User: The target is a Tsi3 family protein from a Candidatus Competibacteraceae bacterium, possibly just one domain of it: MPFKHTNGLTLALPDGAFRVEESAAGFRIEPPDAASMRNPLAIEIVLRVGEPPGPWPEAKHLGHVVARYRTEVAAGGSGGDEHALTAWIPCPTGYVVVHQIQQLEPPEEPDFSPAWTVLGAAHCERPTTRN

The starting design is a 77-residue minibinder: MRPDLFAPLWARLKARFGKGPDPSRQKEEIRKALAAFLRRVKEQGDEERFEAAKQQYAQYMAELKQLLAEARRRQAQ

Predicted complex (target, then binder):
Amino acid sequence: MPFKHTNGLTLALPDGAFRVEESAAGFRIEPPDAASMRNPLAIEIVLRVGEPPGPWPEAKHLGHVVARYRTEVAAGGSGGDEHALTAWIPCPTGYVVVHQIQQLEPPEEPDFSPAWTVLGAAHCERPTTRN
Amino acid sequence: MRPDLFAPLWARLKARFGKGPDPSRQKEEIRKALAAFLRRVKEQGDEERFEAAKQQYAQYMAELKQLLAEARRRQAQ
Repeated sequence: MPFKHTNGLTLALPDGAFRVEESAAGFRIEPPDAASMRNPLAIEIVLRVGEPPGPWPEAKHLGHVVARYRTEVAAGGSGGDEHALTAWIPCPTGYVVVHQIQQLEPPEEPDFSPAWTVLGAAHCERPTTRN
Repeated sequence: MRPDLFAPLWARLKARFGKGPDPSRQKEEIRKALAAFLRRVKEQGDEERFEAAKQQYAQYMAELKQLLAEARRRQAQ
């Protein structure tokens, strides 16, 4: 089911794979059972205008495009560690950025495959033309 | 009394921090080493020992965050 933002960001996500809510610059995304998960993950994907953040150290091939990314960990108290992925791909009108955040009890390690699925489904179309 | 489970590991990891070319990569390597050690403690099945080890892990992660912030400030000068 394609989700289309007025800024031109389009997501071709599988039906029922995610709950998707529109935001100012893109979409907020979570698994369909997030409310019942002990450690729900949250994803935001946005279209940004202008120069991308630069050559981050890691690269991930997503078919025709190469994403640049980084991961971060912030140690939490009783809630565990906060694991984050930030990744971007170029776009004719700017760049698309995805963020995935999840609290995980150490020593658990994150699975960033949802963020990669969302970013790989992203396309930049021309912004919606107003009459 | 014996030192905490992490103390010898942390001393070795901390001593190497800042001596390499990339403190962010060093931070991730250190985190992974601490997490791997914590996993071994969890596998022992002693819940009280594991909870104590998680608290020690959290303290070292907070110190590691401070070390990285200091390294980034020196690079920004």

Where do they meet?

Advisor: The site spans target strand residues R70 to V73, D81 and H83, and loop residues P57, E58, A75, G76, E105 to P107 and E109. The binder faces it with helices 2 and 3. All structures and binding outcomes here are computational estimates, and none has been measured.

User: Does F6L strengthen, weaken or preserve binding?

Advisor: It strengthens it, by this estimate. Binder position 6, in helix 1, makes no lasting target contact as phenylalanine or leucine. Binder K27 gains a hydrogen bond to the backbone of target V73, but any link is indirect. F6L joins the working design.

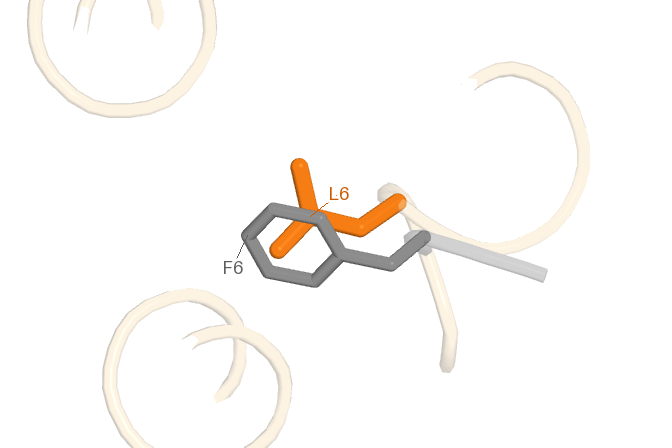
F6L, with no target residue near enough to draw; close-ups show old side chains gray, new ones orange and target residues blue. Only one of the repeated predictions is pictured each time, with dashes for its possible hydrogen bonds; the text goes by what most predictions agree on, which may be fewer bonds.

User: Is M61I an upgrade?

Advisor: No, a predicted downgrade, so M61 stays. Either side chain reaches from helix 3 to target A75, but binder Y57 now loses target D81, and binder K27's hydrogen bond shifts from target V73 to T71. Branched isoleucine may fit less easily than flexible methionine, displacing the binder.

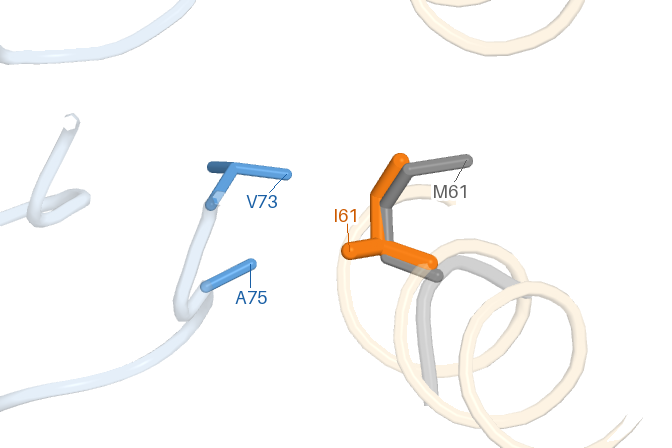
M61I near target V73 and A75, with the old binder laid onto the new pose.

User: If we make D22N and A35L, do we lose affinity?

Advisor: Yes, predicted affinity falls. In a binder loop, N22 touches target P57 and hydrogen-bonds to E58, where aspartate had no stable contact. In helix 2, L35 rests against target P107 and E109, which alanine only grazed. Binder K27 loses its bond to target V73, though. The added contacts don't explain the decline, and neither substitution is kept.

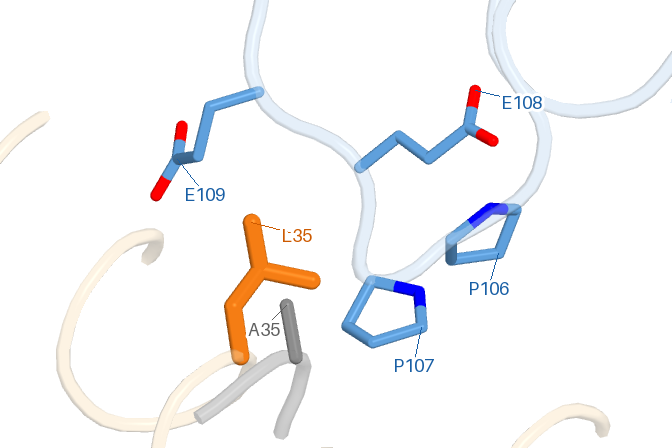
A35L beside target P106, P107, E108 and E109.

User: Suppose I introduce E28Y, A35L and A58L. What happens to binding?

Advisor: Predicted binding drops sharply, and the binder can't be placed reliably. In the working design, binder E28 lies near the like-charged target E109, A35 skims P107 and E109, and A58 in helix 3 touches G76. Three larger side chains may crowd the interface, though none can be singled out. All are dropped.

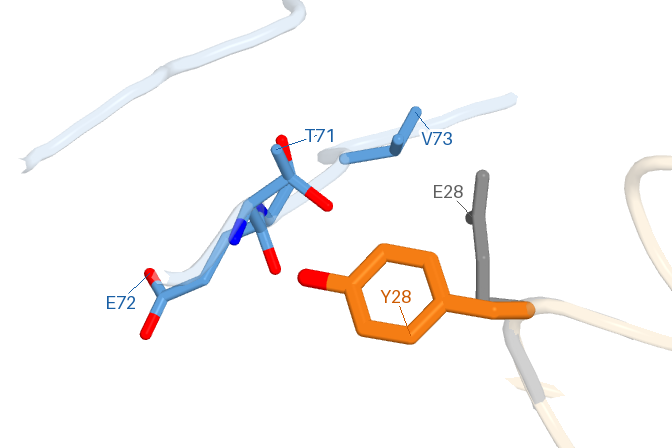
E28Y near target T71, E72 and V73, with the variant laid onto the earlier design's pose.

User: Is the R31H variant worse at binding than the working design?

Advisor: Yes, it is predicted to be far worse, with no dependable bound arrangement. Binder R31, in helix 2, lies against target V73 and forms a salt bridge with E109. Histidine is shorter and mostly uncharged, so it probably can't do both jobs. R31 stays.

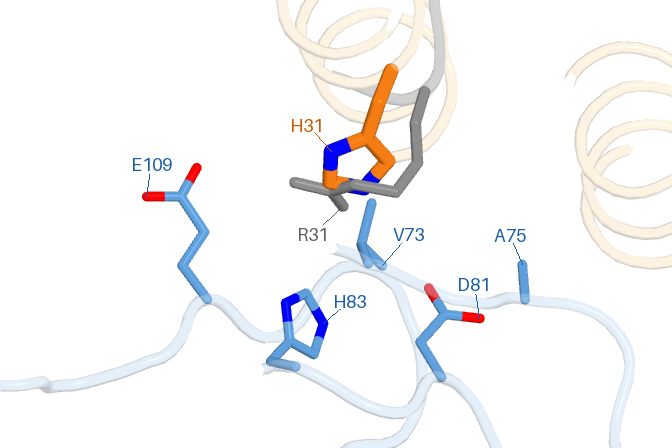
R31H among target V73, A75, D81, H83 and E109.

User: How does R31E fare?

Advisor: Far worse in the prediction, again without a trustworthy placement. Glutamate puts negative charge where arginine paired with target E109, with target D81 also nearby. Both replacements suggest that this acidic patch favors a long, positive side chain, so the working design keeps arginine.

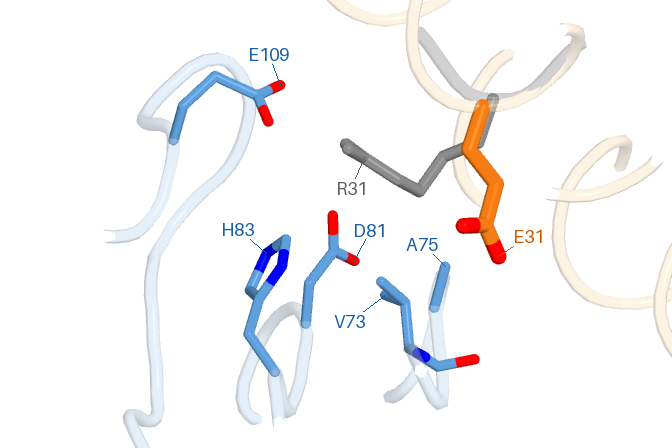
R31E near target V73, D81, H83 and E109, with the variant laid onto the earlier design's pose.

User: What is your best estimate for A35P, L38I and R39K together?

Advisor: They greatly weaken binding, by this estimate, and leave the pose uncertain. Binder L38 normally covers target P106 and P107, while R39 lies along P107 and hydrogen-bonds to its backbone. Proline at neighboring position 35 could kink helix 2, and the other substitutions alter shape and reach. Their effects can't be separated, and none carries forward.

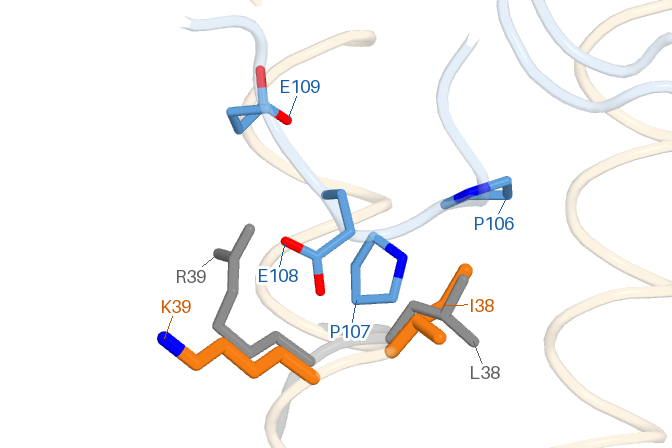
R39K and L38I near target P106 to E109, with the variant laid onto the earlier design's pose.

User: Would Y57F be an upgrade?

Advisor: No, a large predicted downgrade, with no convincing docking. Binder Y57, in helix 3, sits against target D81 and P106 and hydrogen-bonds to D81. Phenylalanine keeps the ring but lacks the hydroxyl, which suggests that this bond helps anchor the binder. Tyrosine stays.

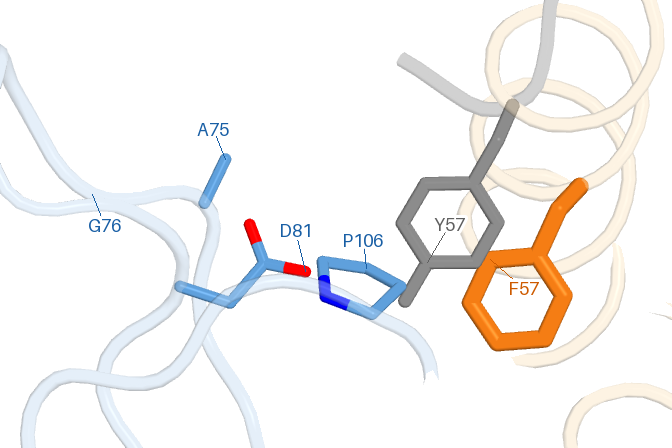
Y57F among target A75, G76, D81 and P106.

User: Do we lose affinity with A58S?

Advisor: No, predicted affinity is about the same. Alanine and serine at binder position 58 both touch target G76, and the added hydroxyl finds no evident partner. The working design retains alanine.

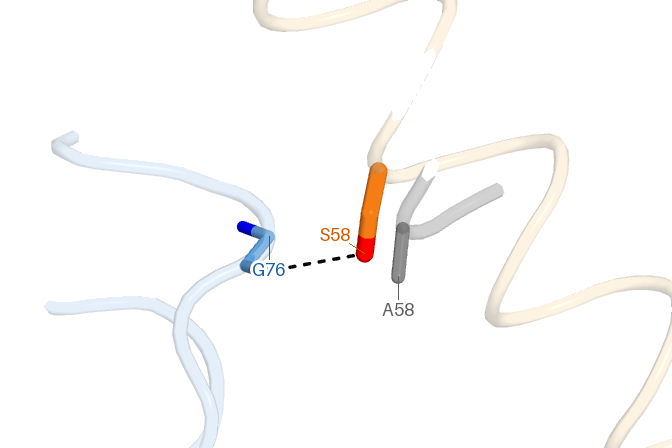
A58S beside target G76.

User: What happens to binding if I introduce F50L?

Advisor: It stays roughly put in the prediction. Binder F50, in helix 3, leans on target P107, and leucine gives up that contact. Binder E28 also no longer sits close to target E109. The ring seems dispensable, perhaps because binder L38 and R39 also cover that proline, but F50L isn't adopted.

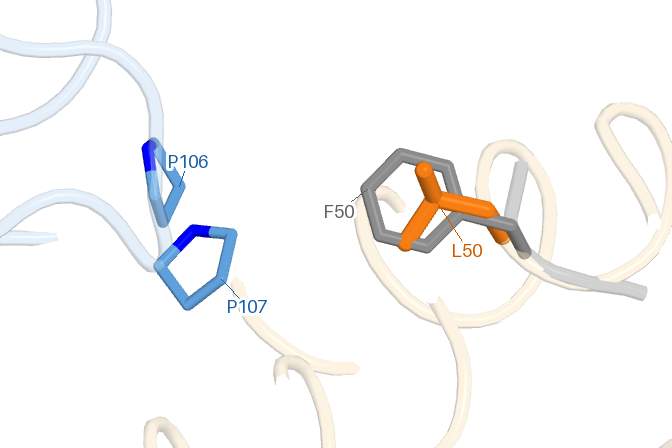
F50L near target P106 and P107.

User: Does Y57V bind worse than the working design?

Advisor: Yes, far worse by prediction, with no reliable pose. Valine has neither the hydroxyl that bonds to target D81 nor the ring that meets P106. Since phenylalanine also fares badly, hydrophobic character alone appears insufficient here. Binder Y57 remains.

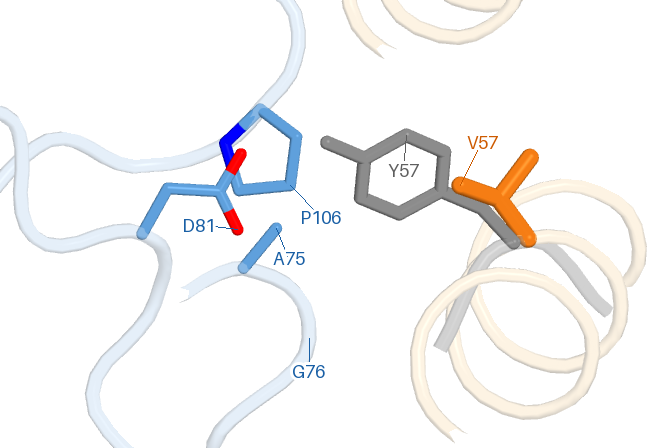
Y57V near target A75, G76, D81 and P106, with the variant laid onto the earlier design's pose.

User: How does a variant with S24D and K27A fare?

Advisor: It is predicted to fare better, and becomes the working design. Early in helix 2, binder D24 forms a salt bridge with target R70, where serine had no regular partner. A27 gives up lysine's bond to the target V73 backbone. Binder D22 and R25 now meet target P57 and E58, respectively. The new charge pair plausibly helps, but this round doesn't isolate it.

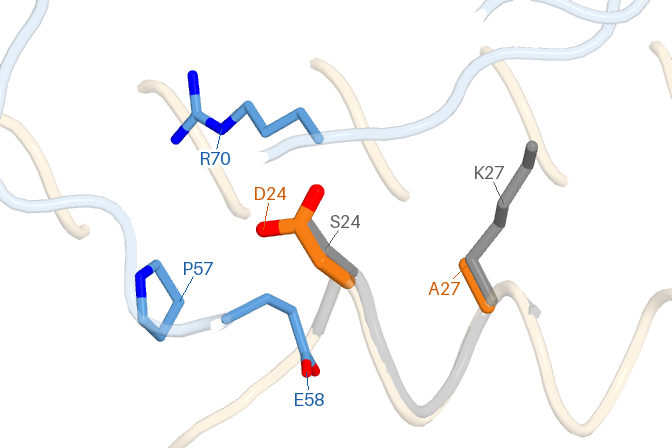
S24D and K27A with target P57, E58 and R70, the old binder laid onto the new pose.

User: Does D22M strengthen binding, weaken it or preserve it?

Advisor: It strengthens it, by this estimate, and is carried forward. Binder D22 now touches target P57 and E58, putting two negative charges together. Methionine removes that likely repulsion and offers the proline ring a nonpolar partner. D22N also removed the charge, but came with A35L on an earlier design, so it isn't a clean comparison.

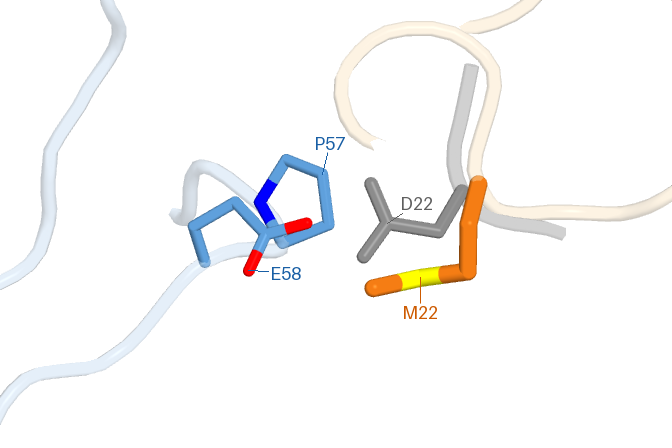
D22M beside target P57 and E58.

User: Is A35V an upgrade?

Advisor: No, more of a sidegrade in the prediction, so alanine stays. Valine makes fuller contact with target P107, and binder K42 joins it there. However, binder L38 leaves P107, R31 leaves target H83, and R39 loses a salt bridge with target E109. The gains and losses may cancel.

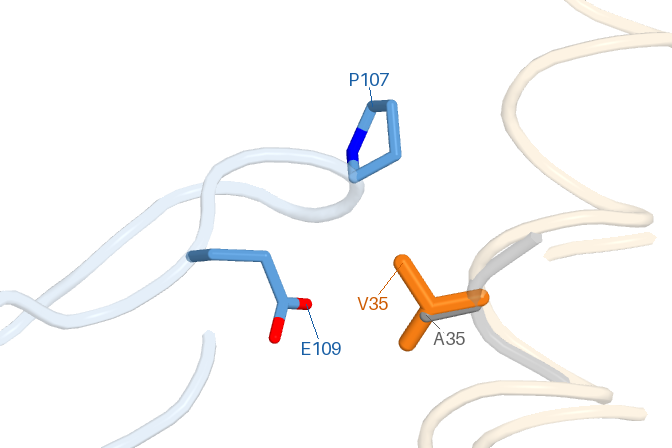
A35V beside target P107 and E109.

User: If we make K32R, F50L and M61R, do we lose affinity?

Advisor: Yes, predicted affinity falls steeply, and no placement is credible. Binder K32 only brushes target E109, F50 meets P107, and M61 lies across V73 and A75. F50L alone was tolerated earlier, so a charge against that nonpolar pair is a plausible but unproven cause. The working design is unchanged.

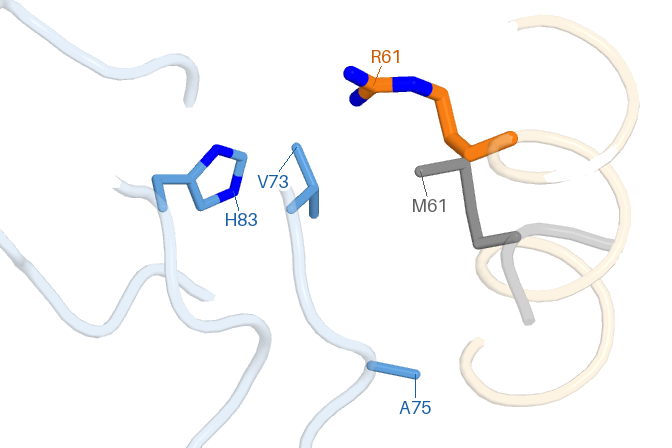
M61R near target V73, A75 and H83.

User: What happens to binding with A27K, A35V and A58V?

Advisor: Predicted binding increases, and all three are kept. Where A27 made no lasting contact, the restored binder K27 hydrogen-bonds to target T71, including its backbone, and binder E28 also bonds to T71. V35 meets target P107, while V58 settles against A75 and G76, which alanine had come to touch only lightly. A35V alone changed little, so the gain probably involves the other substitutions or the combination.

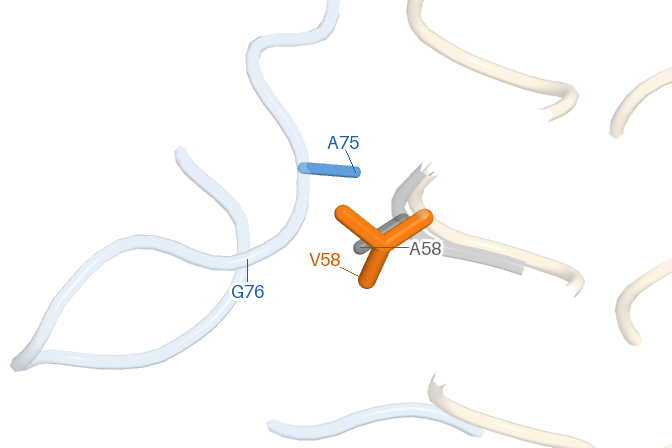
A58V beside target A75 and G76.

User: Which design comes out best overall?

Advisor: That one, which carries F6L, D22M, S24D, A35V and A58V. It has a confidently modelled interface and is predicted to bind far better than the start.

Its sequence is: MRPDLLAPLWARLKARFGKGPMPDRQKEEIRKALVAFLRRVKEQGDEERFEAAKQQYVQYMAELKQLLAEARRRQAQ

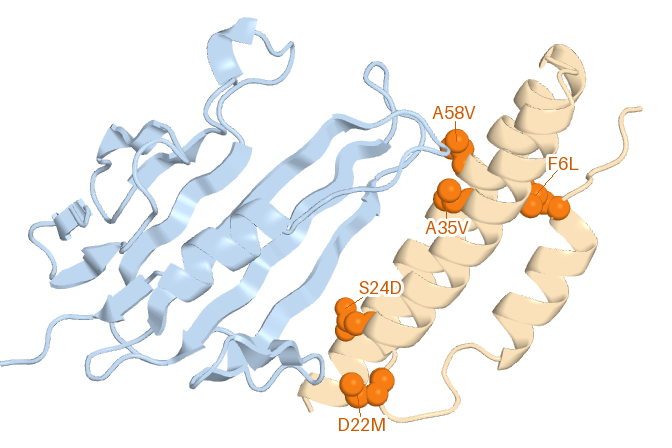
The final complex, with the target pale blue, the binder pale orange and side chains that differ from the start as orange spheres.

User: So what does this target want from a binder?

Advisor: The predictions most clearly favor binder R31, a long cation spanning target V73 and E109, and Y57, a ring with a hydroxyl for target D81. Around them, they favor flexible, nonpolar M61 over target V73 and A75, and nonpolar M22 against target P57. Binder L38 and R39 hold the target's P106 and P107, and K54 pairs with E105, though none was changed alone.

Valines at binder positions 35 and 58, K27 facing target T71, and D24 are supported only in combinations, and D24's salt bridge isn't among the final model's main contacts. L6 is favored for unclear reasons.

The predictions argue against replacing R31 or Y57, putting isoleucine at 61, or leaving an acid at 22 beside target E58. More tentatively, they disfavor charge at 61, proline within helix 2, and several bulky additions at once.